Q: A binder has to displace water from a surface of mixed greasy and polar groups, and repay every hydrogen bond it breaks. How does that play out on the Surface-adhesin protein E-like domain-containing protein from Pseudomonadota?

The target is: MHKIFYLSVFFFLFPSHVFSEWNVIAENEEAKIFVDPGSIRKVDKGVKSIWALKNFKKDNRKINSRQFKLEFDCENDEFRRMIRVSFSGHFSSGLPIKDYFKPEDWRSIDDDELFKALFQKTCKKIN

The starting 64-residue minibinder is: QIPEKDIEKLRKLLEKLGAKEIKLENGPKGLLVFYVDKNDESKVYQLKNMEEFEKFYKSLEAEQ

In silico complex, binder last:
Amino acid sequence: MHKIFYLSVFFFLFPSHVFSEWNVIAENEEAKIFVDPGSIRKVDKGVKSIWALKNFKKDNRKINSRQFKLEFDCENDEFRRMIRVSFSGHFSSGLPIKDYFKPEDWRSIDDDELFKALFQKTCKKIN
Amino acid sequence: QIPEKDIEKLRKLLEKLGAKEIKLENGPKGLLVFYVDKNDESKVYQLKNMEEFEKFYKSLEAEQ
Repeated sequence: MHKIFYLSVFFFLFPSHVFSEWNVIAENEEAKIFVDPGSIRKVDKGVKSIWALKNFKKDNRKINSRQFKLEFDCENDEFRRMIRVSFSGHFSSGLPIKDYFKPEDWRSIDDDELFKALFQKTCKKIN
Repeated sequence: QIPEKDIEKLRKLLEKLGAKEIKLENGPKGLLVFYVDKNDESKVYQLKNMEEFEKFYKSLEAEQ
């Protein structure tokens, strides 16, 4: 009679940092903006970066999507674009056509309603 | 996401091949690769996963 049985349950720490798929953050008549919450990085004191995808709705364009690396200054309520890559296809498919790897100057988040929404996600402005 | 150690290997190989203005950045859809080659031609690629990275890397090694 086998009474000695113990089950070692290995809890695989699948990372709580493994996040859901991309979410639509903002939308207008031209495009939807998707974000990758798992791409958030602290890059300096009070400064975070995030990747976003702008996916254009109409197909008759030379550029049908763009990827952006954005930085947000969560202490001063500012943003800047660090990287922009334009693609011929939707959802960053097809050929990369143009890129800009030059950081822009800091701007107020109040200058752009779309980036203000991204700022709030990125800086976790909750309570 | 391409591991940073592999990105640095690619940077060194591109430098060895005479590439300039090298920018390598993991994006949400893959590694973004930008450089100007030895013939002053601008190159841009998106490597979606490790398989595409290895294929690209091996193709560059064959140019040495």

A: All structures and effects on binding here come from computation, not experiment. Each candidate is built on the best design so far and compared with it, beginning with this minibinder, which has no reliably predicted placement.

Q: Do G27N, K29G, Y45Q and Q46H together weaken or strengthen binding?

A: They strengthen predicted binding and are carried forward. The binder now docks. Its loop residue N27 rests on target W22 and hydrogen-bonds to target Q67. H46, on its third strand, lies against target F87, S92 and P96 and hydrogen-bonds to the S92 backbone. Binder G29 only grazes the target and Q45 makes no lasting contact, but no single change can be credited.

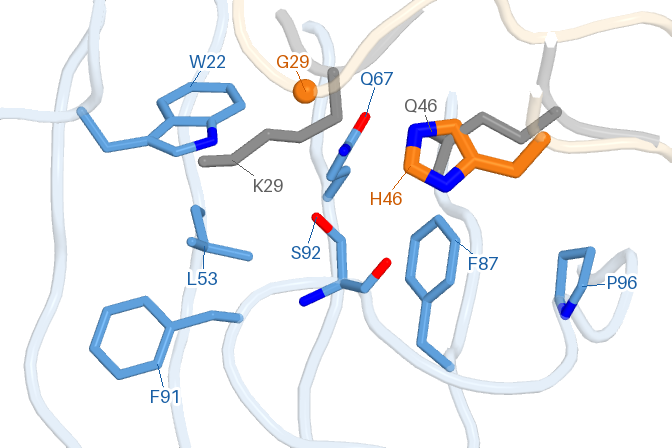
Q46H and K29G near target W22, Q67, F87, S92 and P96, with old side chains gray, new ones orange and target residues blue. Dashes in these pictures mark polar contacts in a single prediction; some don't hold up in repeat predictions, and the text doesn't count them.

Q: Do L32N, V44E, H46N and K48N give better affinity than the best design so far?

A: No, predicted affinity is far poorer, and docking becomes uncertain. Binder L32, on the second strand, normally covers target W51 and V85, while V44, on the third, leans on target K98. Making both polar and removing the H46 ring plausibly strips away nonpolar contact.

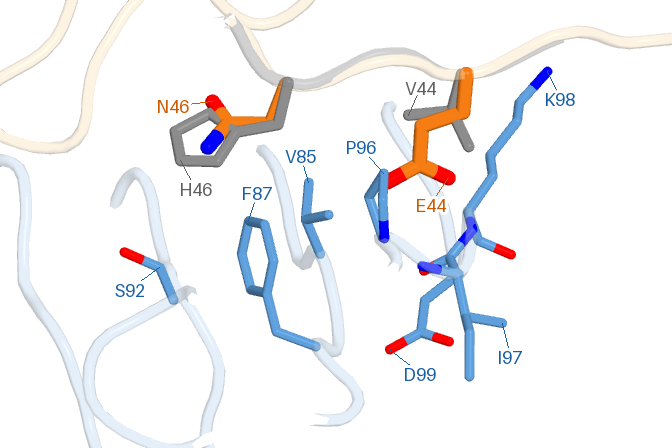
H46N and V44E laid onto the earlier pose, near target F87, S92, P96 and K98.

Q: Does the variant with K23V, N27W, G29F and H46M weaken or strengthen the association?

A: It weakens it in the model, leaving no dependable placement. The hydrogen-bonding side chains of binder N27 and H46 are replaced and two bulky rings enter one loop; either could be responsible.

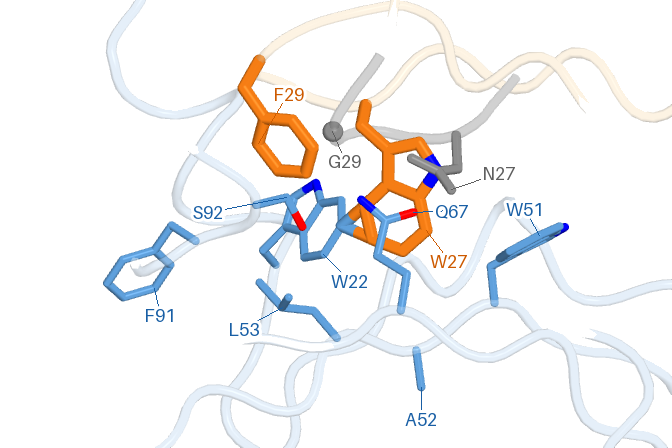
N27W and G29F near target W22, W51 and Q67.

Q: What would you expect from E25D?

A: Expect much weaker binding, with no settled pose. E25, on the binder's first strand, lies against target W51 and forms a salt bridge with target K69. Aspartate keeps the charge but is one carbon shorter, so reach probably matters.

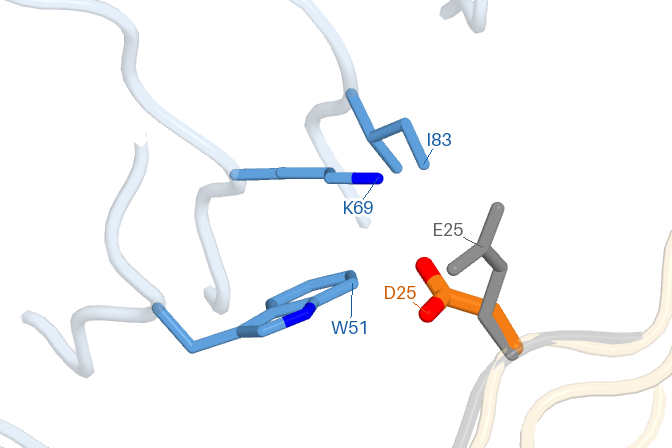
E25D laid onto the earlier pose, near target W51, K69 and I83.

Q: What consequence does K48F have?

A: Predicted binding becomes weaker. Lysine and phenylalanine in this binder loop both just brush target S92, so the contacts do not explain the loss.

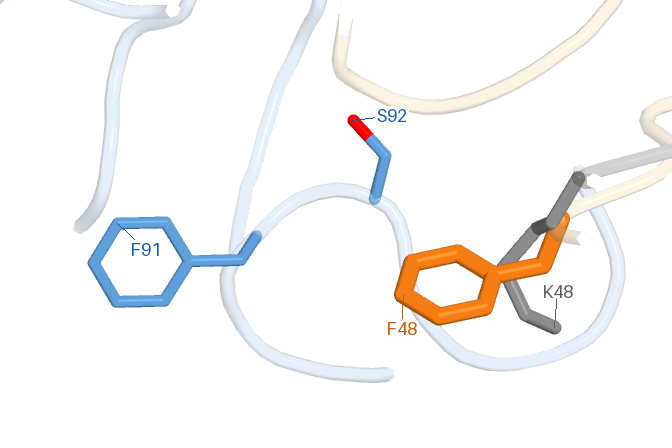
K48F near target F91 and S92.

Q: Does E25L improve recognition of the target?

A: No, modelled recognition worsens greatly, and the binder has no clear position. Leucine could cover target W51 but cannot pair with target K69. Taken with E25D, this suggests the position needs both length and negative charge.

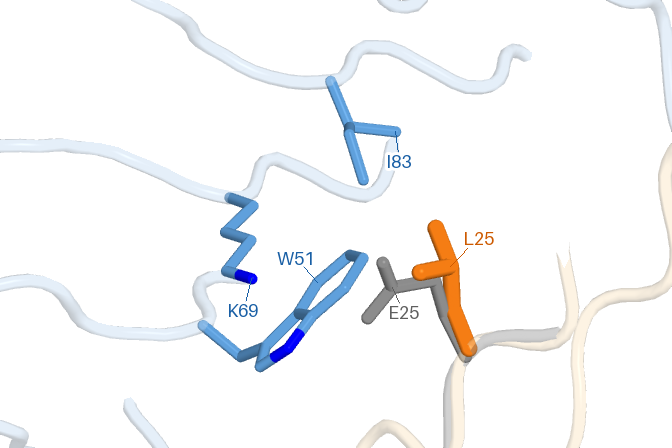
E25L laid onto the earlier pose, near target W51, K69 and I83.

Q: Does P28A weaken or strengthen binding?

A: It strengthens predicted binding greatly and is kept. Both residues sit in the binder loop against target S20, E21, W22 and D36, but alanine adds a hydrogen bond from its backbone to D36. Proline has no amide hydrogen to donate, which likely explains the difference. Binder E25 also gains packing against target K69, and binder L32 against target F87.

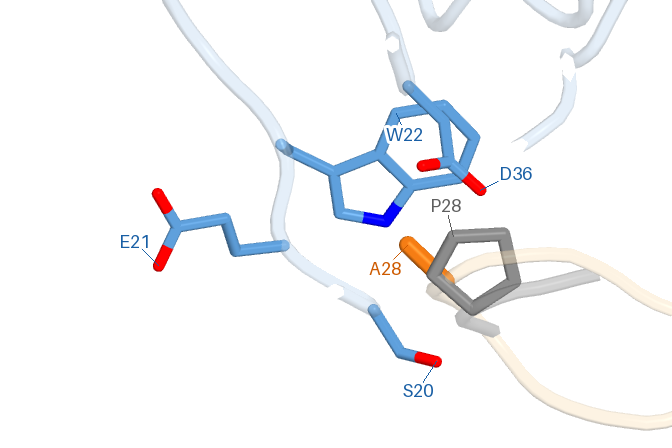
P28A near target S20, E21, W22 and D36.

Q: Do N27Y, A28T, L32N and V44Q give better affinity?

A: No, computed affinity is far poorer, with no trustworthy pose. The changes disturb the binder loop that meets target W22, D36 and Q67, and put amides on two nonpolar strand contacts. Their effects cannot be separated here.

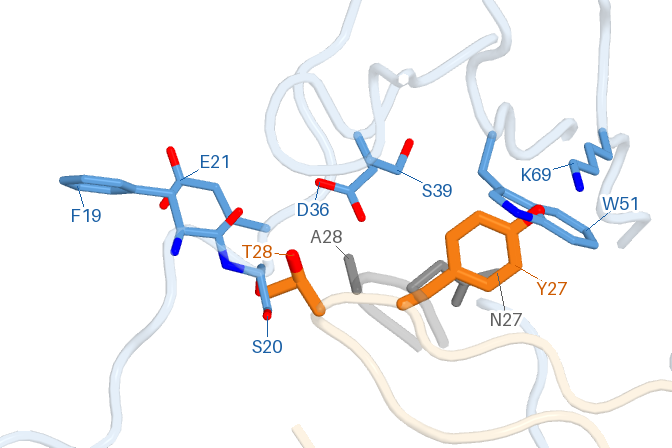
N27Y and A28T laid onto the earlier pose, near target S20, E21, D36 and W51.

Q: Does the N27F variant weaken or strengthen the association?

A: It weakens the predicted association sharply, and docking is no longer reliable. Binder N27 fits against target W22 and W51 while bonding to target Q67. Phenylalanine loses that bond and may be too large, as may the tryptophan and tyrosine in earlier candidates.

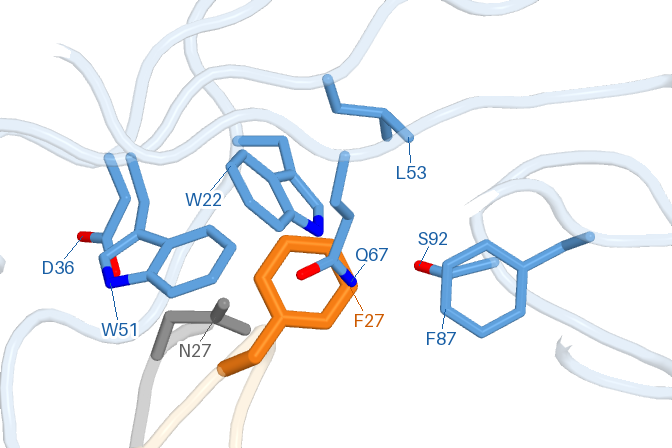
N27F laid onto the earlier pose, near target W22, W51 and Q67.

Q: What would you expect from A28I?

A: Expect roughly unchanged binding, so alanine stays. Isoleucine keeps the same neighbors and the backbone bond to target D36. The extra packing gained by binder E25 and L32 disappears at no evident cost, suggesting the bond matters more.

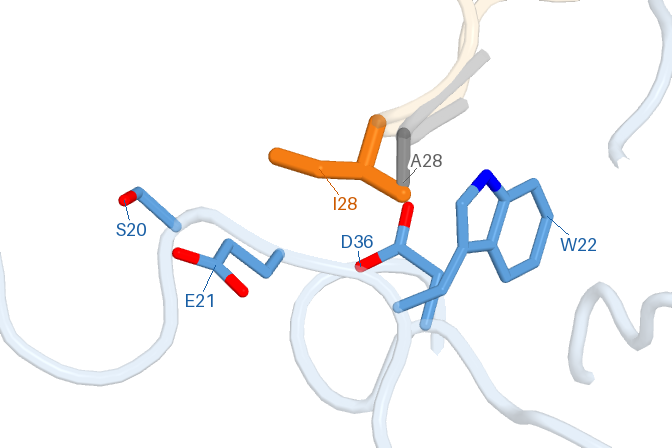
A28I near target S20, E21, W22 and D36.

Q: What consequence does V44M have?

A: Essentially none for predicted binding, and valine stays. Both side chains lie against target P96 and K98, so there seems to be room for a longer nonpolar group but no reward.

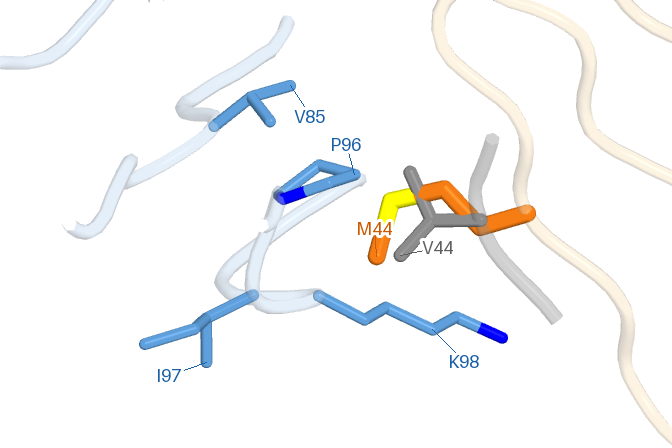
V44M near target V85, P96, I97 and K98.

Q: Does V44Q improve recognition?

A: No, predicted recognition is far worse, and the placement becomes doubtful. Glutamine is about as long as methionine, so polarity is the likelier problem. The ring of target P96 and the hydrocarbon stem of target K98 seem to prefer a greasy partner.

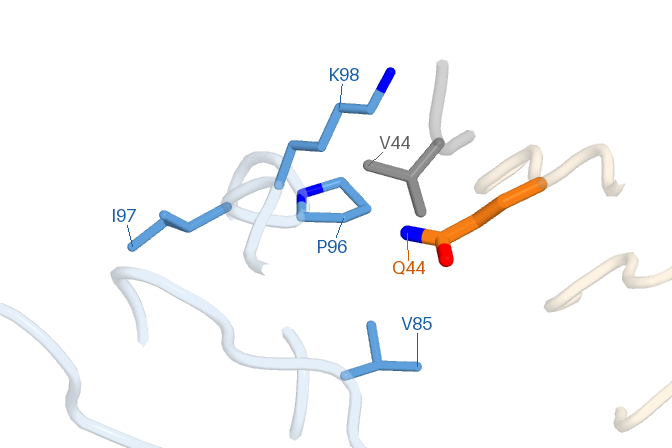
V44Q near target V85, P96, I97 and K98.

Q: Does F34L weaken or strengthen binding?

A: It strengthens modelled binding and is carried forward. On the binder's second strand, phenylalanine presses on target V85 and F101, whereas leucine only skims target I83 and V85. Binder L32 also loses touch with target F87. Less contact does not explain a gain, though the smaller side chain may let the surfaces settle better.

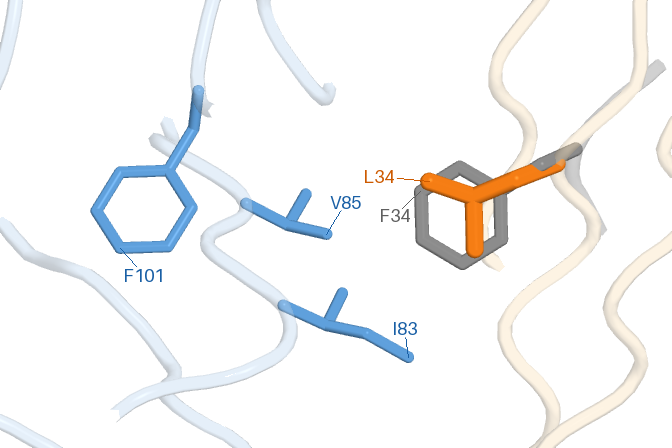
F34L near target I83, V85 and F101.

Q: Do K23P, E25D, N26M and S42P give better affinity?

A: No, expected affinity is far poorer, with no convincing pose. E25D, which shortens the partner of target K69, is already damaging alone. The prolines may also disrupt the binder's first and third strands, and one replaces binder K23, which rests on target I83.

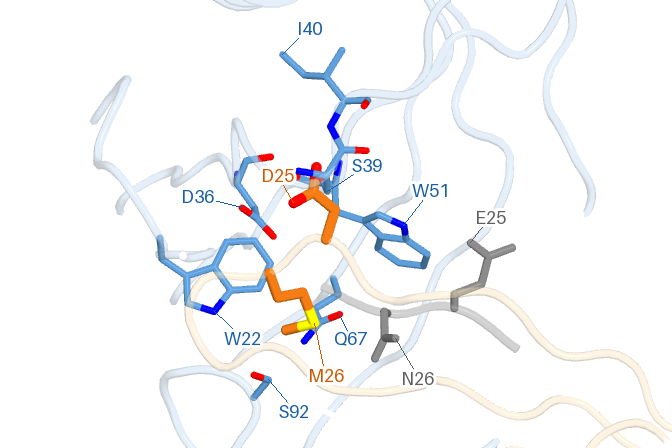
E25D and N26M laid onto the earlier pose, near target W22, W51 and Q67.

Q: Does the A28G variant weaken or strengthen the association?

A: It weakens it greatly in the prediction. The binder shifts, its V44 picks up target V85, and position 28 loses all lasting contact, including the bond to target D36. Glycine has the amide hydrogen, so a side chain is probably also needed for packing or to steady the loop.

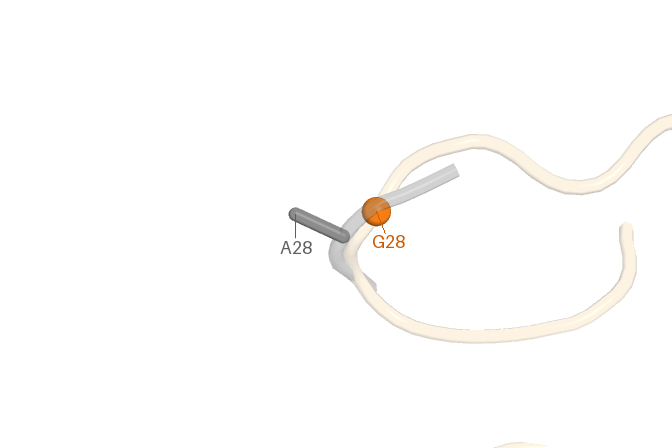
A28G, with the old binder laid onto the new pose.

Q: What would you expect from Q1N?

A: Expect about the same binding, so glutamine stays. The binder's first residue loses its hydrogen bond to target S20, a bond that apparently contributes little.

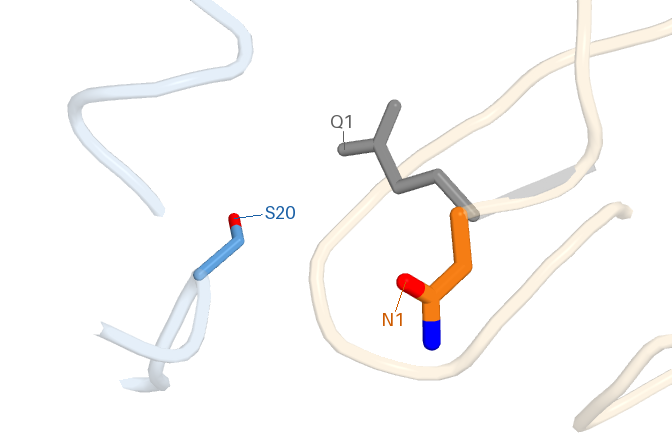
Q1N near target S20.

Q: What consequence does A28P have?

A: Predicted binding becomes much weaker. Proline still touches target S20, E21, W22 and D36, but the backbone bond to D36 vanishes, as does the packing of binder E25 on target K69. This mirrors P28A and supports the same explanation.

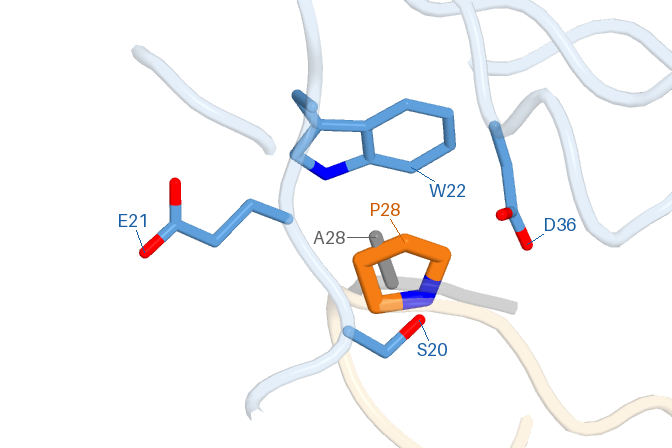
A28P near target S20, E21, W22 and D36.

Q: Which design is best overall?

A: The one carrying G27N, P28A, K29G, F34L, Y45Q and Q46H. It has a confidently modelled interface and far better predicted binding than the start.

Its sequence is: QIPEKDIEKLRKLLEKLGAKEIKLENNAGGLLVLYVDKNDESKVQHLKNMEEFEKFYKSLEAEQ

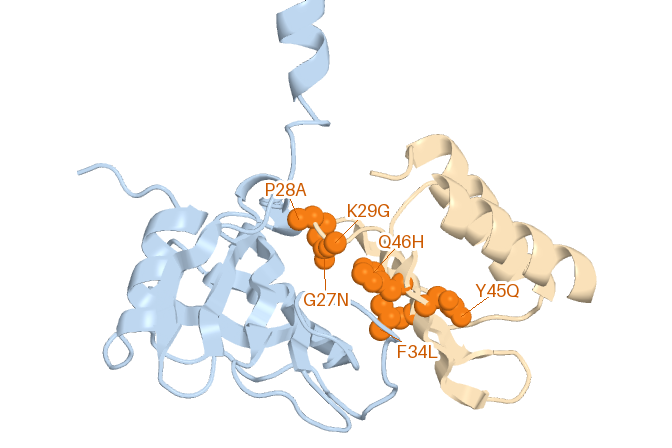
The final complex, with the target pale blue, the binder pale orange and side chains that differ from the start as orange spheres.

Q: What does this target want from a binder?

A: The predictions favor glutamate at binder position 25 to reach target K69, and asparagine at 27 to bond with target Q67 beside W22 and W51. At 28 they favor alanine or isoleucine, combining a side chain with a backbone free to bond to target D36. Position 44 suits valine or methionine against target P96, and 34 does better with leucine than phenylalanine. Binder L32, on target W51 and V85, and binder H46, on target F87, S92 and P96, also carry the interface, though neither is changed alone.

The predictions argue against shortening or neutralizing binder E25, aromatic rings at 27, proline or glycine at 28, a polar side chain at 44, and phenylalanine at 48.